The binder covered a surface of a DUF2922 family protein from Tissierellia made up of an exposed strand edge, a neighbouring helix and the loop after that helix.

Target sequence: MKRLQMTFKNADSDRKSVSIANMKEDISAENVKEASKEIIETGVFTVKDKPFTKLSKAEVIETTKTILVEEQN

Starting design, a 72-residue minibinder: SEEDIIIEVEIISLEGEIENGKPKTTVYKLTLREVREIMASGADPKKIKDKKEAERVMIAKIIYIIDMKNQQ

Backbone model:
Amino acid sequence: MKRLQMTFKNADSDRKSVSIANMKEDISAENVKEASKEIIETGVFTVKDKPFTKLSKAEVIETTKTILVEEQN
Amino acid sequence: SEEDIIIEVEIISLEGEIENGKPKTTVYKLTLREVREIMASGADPKKIKDKKEAERVMIAKIIYIIDMKNQQ
């Protein structure tokens, strides 16, 4: 299971993340940078009433599960 | 249909904003059809007075840029 997580900062370095699930498999770093610039320029999102000023990081998070022990009948 | 695919976006507070004993999280769910409709409308999130609606419009733009722009 994969999702994209973009972590933003305001001027005081307080952080908030925007996490997107159920995306198509081809995630472009170029498009992520473009989206992050739009988020910052628009100024709609805030942390503690201050708008985002910087993208701190963008990560693709993948979760896998391996069963080591499971109940037997 | 591919246009009925739901994209879920979570906005997660990382600096101790707590609601009901948990980190504050806001969730938006939009279909790809809704994203296309919002983009076609020309809505400008900077001009929207209601904060939740402005965020929703911005979320549609983000989905478009990241997941739809290259389609086509």

The binder's first strand paired with the target's strand from Arg15 to Ala21, while its second helix lay against the target's Ala35, Ile39, Val44 and Phe45. Nothing here was measured, and every structure and outcome is a prediction. Each step edited the binder and was compared with the best design so far, initially the starting design.

The first step combined V9L and D67K. The binder's Val9, in the strand, had packed on the target's Ile20, and Asp67, in the helix, had touched the target's Met23 and hydrogen-bonded to the Lys24 backbone. Predicted binding was about the same, and neither edit was kept. Leu9 added the target's Val18, and Lys67 formed a salt bridge with Glu25, but lost polar contacts may have offset these gains.

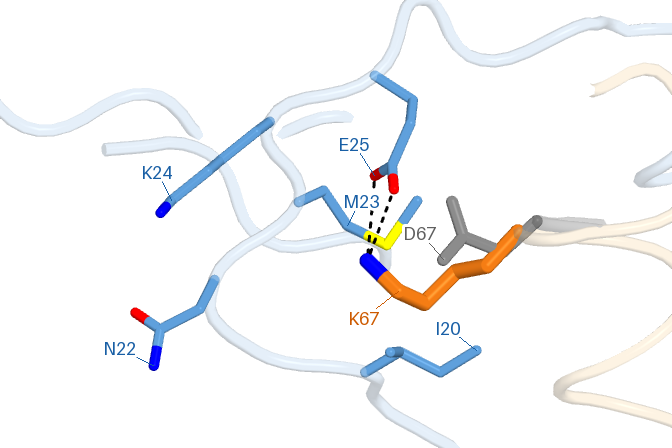
D67K near the target's Met23, Lys24 and Glu25, with the old side chain gray, the new one orange and target residues blue. Here and below, any dashes link polar atoms that lie close in one sampled model; only those that persist from model to model count as bonds in the text.

Next, K69A replaced a loop lysine that had formed a salt bridge with the target's Glu34. The design was a comparable predicted binder and was set aside. Ala69 made no lasting contact, so the bridge probably contributed little, as is common where water competes for charges.

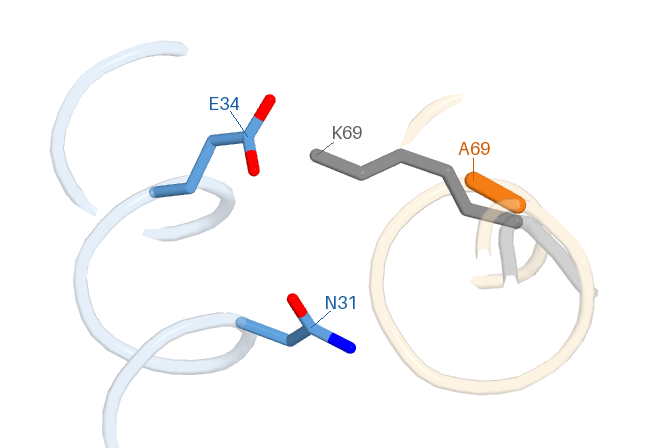
K69A beside the target's Asn31 and Glu34.

K51Q changed a helix residue that had hydrogen-bonded to the target's Thr46 and the backbone of Val44. Predicted binding hardly moved, and Lys51 stayed. Glutamine retained only the Val44 bond, suggesting that a neutral donor sufficed.

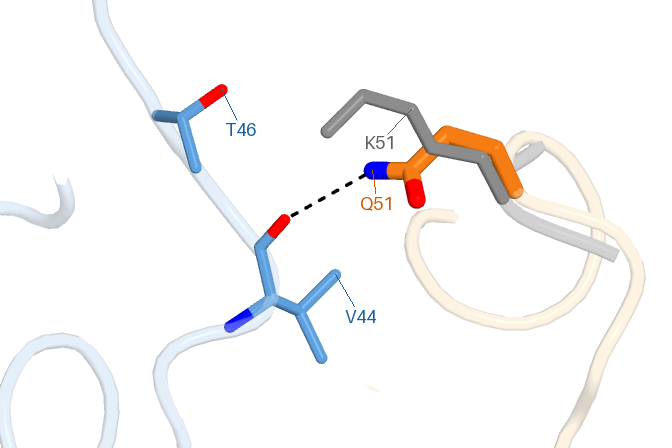
K51Q with the target's Val44 and Thr46.

In the fourth step, K46S shortened a loop side chain that had rested on the target's Thr42. This left predicted binding essentially unchanged and was not adopted. Serine only grazed Thr42 and Val44, so the lysine's packing seemed dispensable.

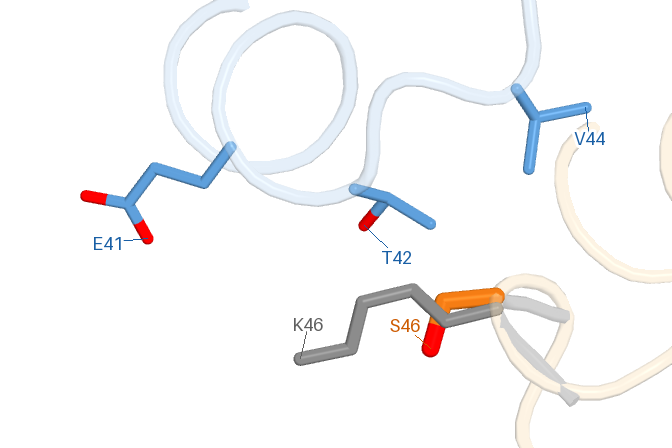
K46S near the target's Glu41, Thr42 and Val44.

I59A trimmed a helix residue that had packed on the target's Phe45. The result was neither a better nor a poorer predicted binder, and Ile59 remained. Alanine lost the contact, but the binder's Ile62 now reached Phe45 and may have compensated.

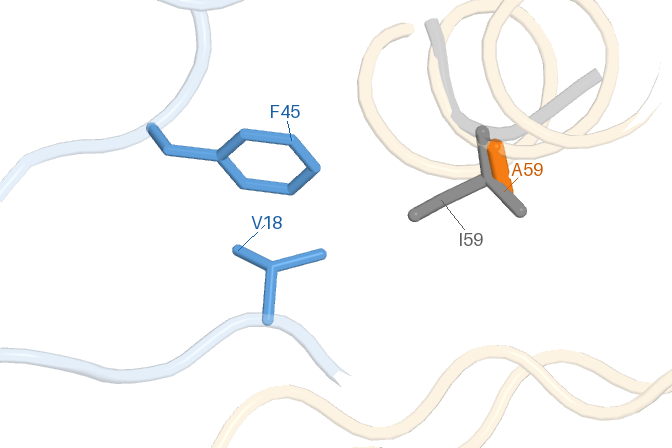
I59A with the target's Val18 and Phe45.

Then came E17F, at a loop glutamate that had made a salt bridge with the target's Lys16 and a hydrogen bond to the Lys48 backbone. Predicted binding held level, and the edit was dropped. Phenylalanine found no stable partner, which implied that neither polar contact was essential.

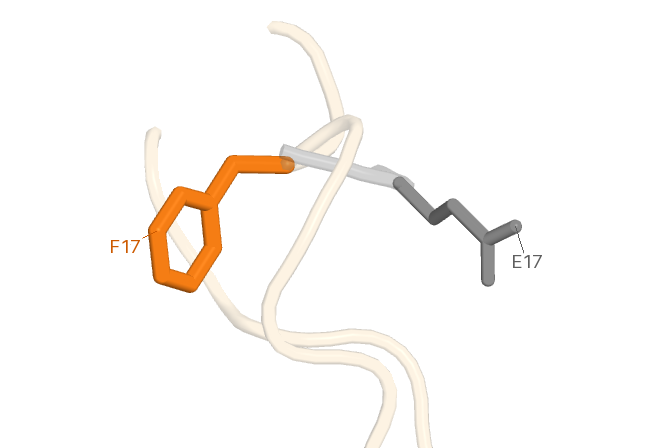
E17F, with the old binder laid onto the new pose and no target residue close enough to draw.

The seventh step paired I6V with L14F. The backbone of the strand residue Ile6 had bonded to the target's Asn22, while Leu14, in the loop, had paired with the target's Arg15 backbone and packed on Arg15 and Lys16. Little changed in predicted binding, so both edits were left behind. Val6 preserved its bond. Phe14 lost the backbone pairing but extended its packing to Ser17, perhaps an even trade.

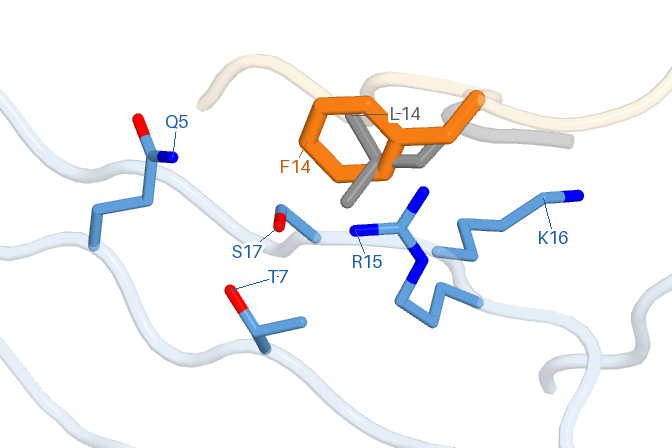
L14F beside the target's Arg15, Lys16 and Ser17.

E17D and E55Q followed together. Glu17 had engaged the target's Lys16 and Lys48, and the helix residue Glu55 had packed on the target's Val44 and Phe45. The pair gave a similar predicted binder and was not retained. The shorter Asp17 scarcely reached Lys16. Gln55, nearly the same shape as glutamate, kept its packing and added a bond to the Val44 backbone without evident benefit.

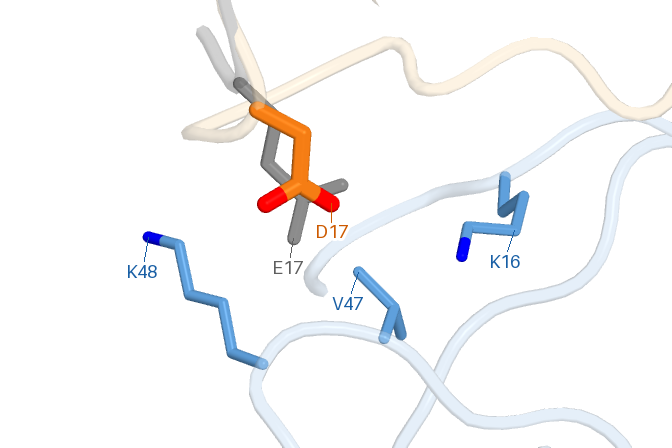
E17D with the target's Lys16, Val47 and Lys48.

The ninth step joined I11H and E15F. In the strand, Ile11 had packed on the target's Lys16 and Phe45; in the loop, Glu15 had formed a salt bridge with the target's Arg15 while lying near the like-charged Asp14. Predicted binding was weaker, and the pair was discarded. His11 lost Phe45, Phe15 merely brushed Lys48, and the binder's Leu14 lost its backbone pairing. A polar ring at a hydrophobic contact or a bulky ring in the loop could each have been responsible.

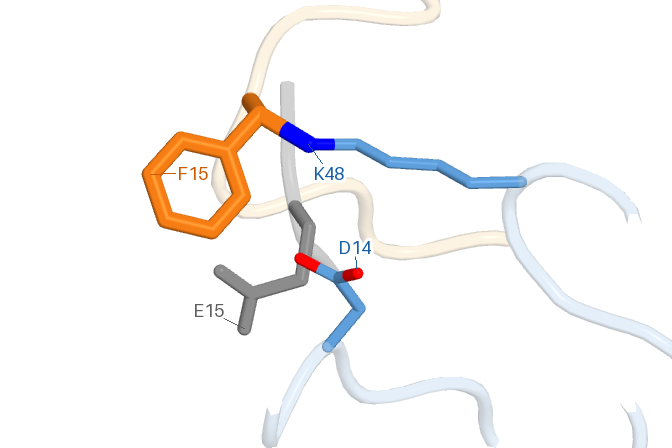
E15F near the target's Asp14 and Lys48, with the old binder laid onto the new pose.

E10L came with I62T. The strand residue Glu10 had paired through its backbone with the target's Ser19, and the helix residue Ile62 had packed on the target's Ile39. This was a better predicted binder and became the best design so far. Leu10 kept the pairing, while Thr62 lightly touched the target's Met6, Ile20, Ala35 and Ile39. A smaller side chain may have let the helix settle more comfortably, but this step alone could not separate the edits.

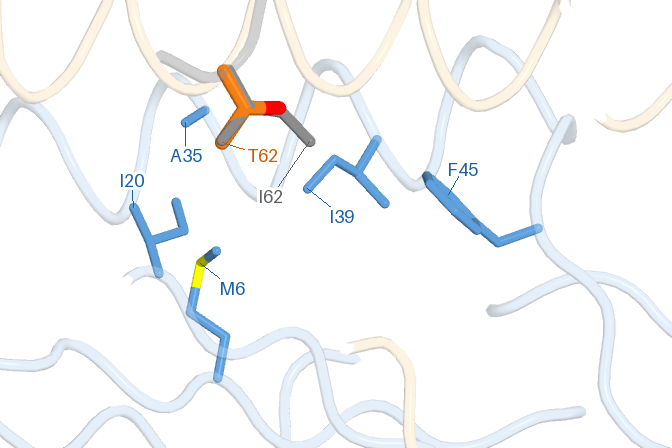
I62T among the target's Met6, Ile20, Ala35, Ile39 and Phe45.

On that new background, A54R enlarged a helix residue that had touched the target's Val44. Predicted binding was no different to speak of, and Ala54 stayed. Arginine also packed on Val44, its extra length and charge apparently finding no use.

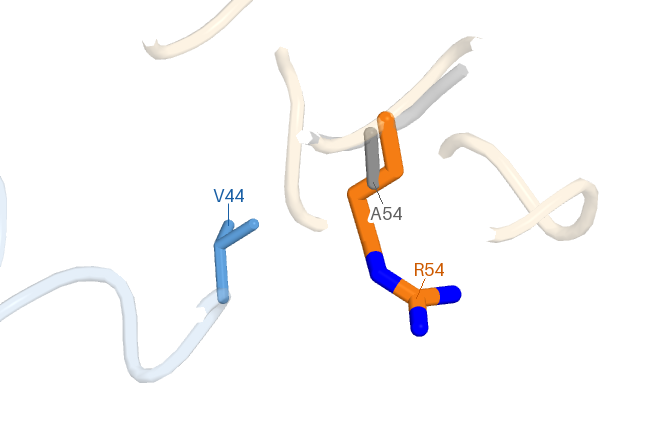
A54R beside the target's Val44.

E8N altered a strand residue whose backbone had paired with the target's Ala21. With predicted binding much as before, the edit was not carried forward. Asn8 made the same pairing, as expected of a bond between main-chain atoms.

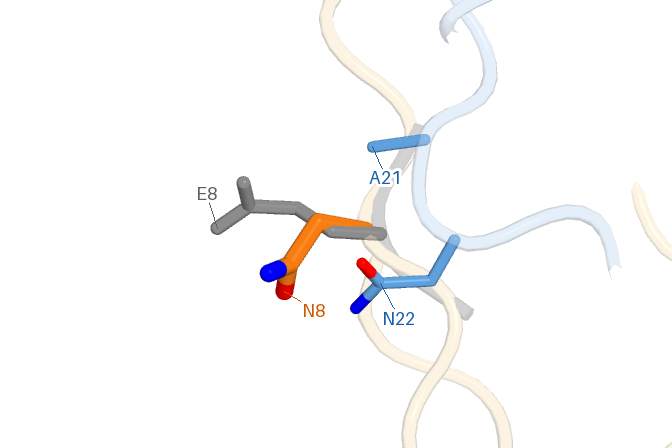
E8N with the target's Ala21 and Asn22.

The thirteenth step was E15S. The binder's Glu15 had bonded to both the side chain and backbone of the target's Arg15, but had also pressed against the negative Asp14. Predicted binding became stronger, making this the best design so far. Ser15 gave up the salt bridge, kept the bond to the Arg15 backbone and gained one from its own backbone to Lys48. Relief of repulsion probably helped. Phenylalanine had also removed the charge, though alongside I11H, so serine's small size and hydroxyl may have mattered too.

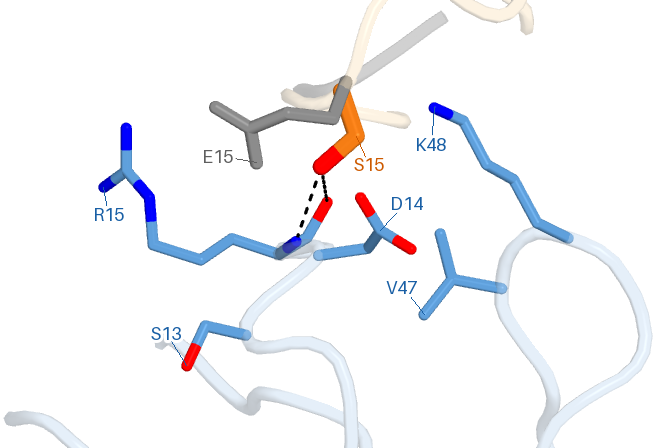
E15S with the target's Asp14, Arg15 and Lys48.

M58F placed a ring where the helix methionine had packed among the target's Glu38, Ile39, Thr42 and Phe45. The design was a far poorer predicted binder, and Met58 was retained. Phenylalanine touched the same residues, so its contacts alone did not explain the drop. A rigid ring may have fitted badly where a flexible chain could adapt, and the binder's Lys61 and Ile66 both lost some packing.

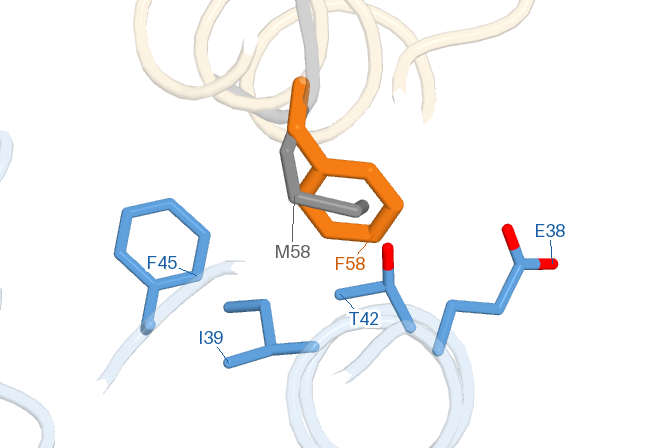
M58F among the target's Glu38, Ile39, Thr42 and Phe45.

I65V and I66Q changed adjacent helix residues. Ile65 had packed on the target's Asn31, Glu34, Ala35 and Glu38, with a backbone bond to Asn31, and Ile66 on the target's Leu4, Val32 and Ala35. Weaker predicted binding followed, and both isoleucines stayed. Val65 kept only its packing on Asn31 and Glu34. Gln66 bonded to the Asn31 backbone but put an amide among Leu4, Met23 and Val32. Reduced packing, the cost of burying a polar group, or both could account for the loss.

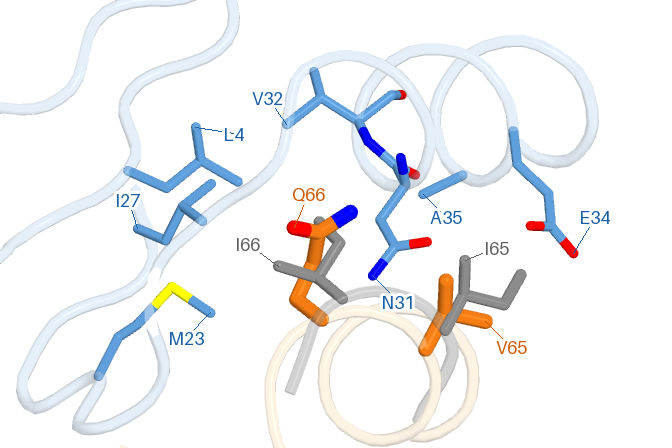
I65V and I66Q near the target's Leu4, Met23, Asn31, Val32, Glu34 and Ala35.

V9Q revisited the strand valine that had packed on the target's Ile20. Predicted binding was much weaker, and the edit was rejected. The pose shifted: the Gln9 backbone bonded to the target's Asn22, and the binder's Ile11 paired with Ala21 in place of Glu8's usual position along the strand. Since leucine had been tolerated in the first step, a hydrophobic side chain here probably held the strands in register.

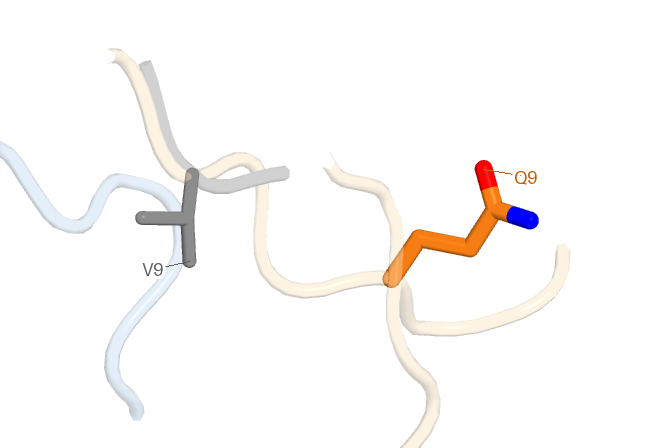
V9Q, with the old binder laid onto the new pose and no target residue within drawing range.

D67L replaced the helix aspartate, which by then touched the target's Met23, Lys24 and Glu25 and bonded to the backbones of the latter two. It yielded a better predicted binder, the new best design so far. Leu67 packed on Met23 alone. A nonpolar side chain plausibly suited that methionine better than a charged one, consistent with the lack of gain from lysine in the first step.

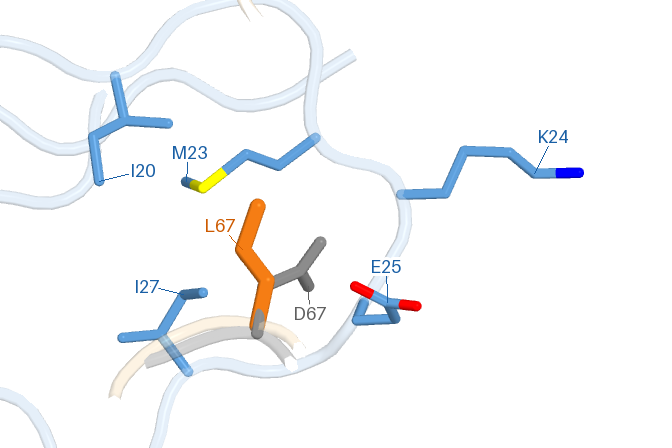
D67L beside the target's Met23, Lys24 and Glu25.

L10E restored the original glutamate where Leu10 had paired with the target's Ser19 backbone. Predicted binding stayed about level, and leucine was kept. Glu10 made the same pairing. This suggested that I62T had supplied the gain in the tenth step, although the background had since changed.

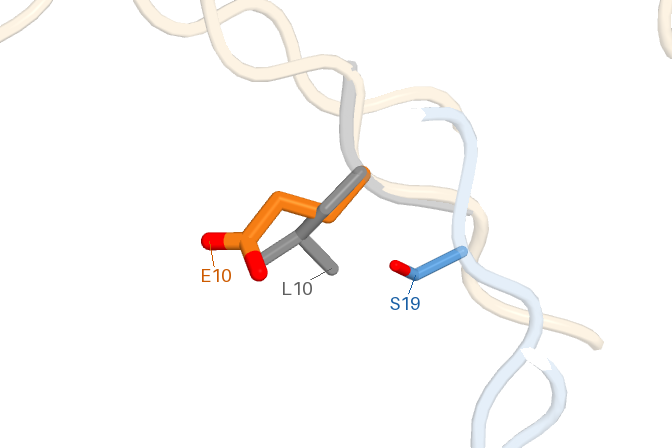
L10E with the target's Ser19.

The best design overall carried E10L, E15S, I62T and D67L. It was a far better predicted binder than the starting design, with a confidently modelled interface.

Final sequence: SEEDIIIEVLIISLSGEIENGKPKTTVYKLTLREVREIMASGADPKKIKDKKEAERVMIAKTIYIILMKNQQ

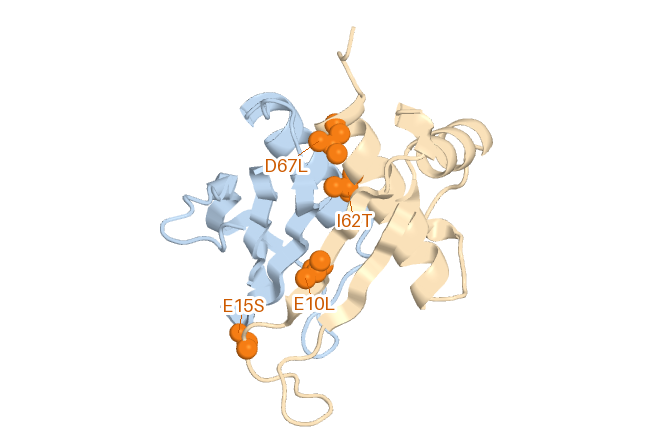
The whole final complex, with the target pale blue, the binder pale orange and side chains that differ from the start as orange spheres.

For this target, the predictions favored a binder strand paired along the edge from Arg15 to Ala21, with a hydrophobic residue at binder position 9 against the target's Ile20. On the binder's helix, they favored flexible methionine at 58, probably the smaller threonine at 62, and leucine at 67 against the target's Met23. In the loop, they favored small, neutral serine at 15 beside the target's Asp14. Isoleucines at binder positions 11, 65 and 66 seemed worth keeping, although each was tested only in a paired edit.

Binder positions 8, 10, 17, 46, 51, 54, 59 and 69 tolerated the replacements tried, and peripheral salt bridges appeared to count for little. The predictions argued most clearly against polar glutamine at 9 and a rigid aromatic ring at 58, and also against acidic side chains at 15 and 67.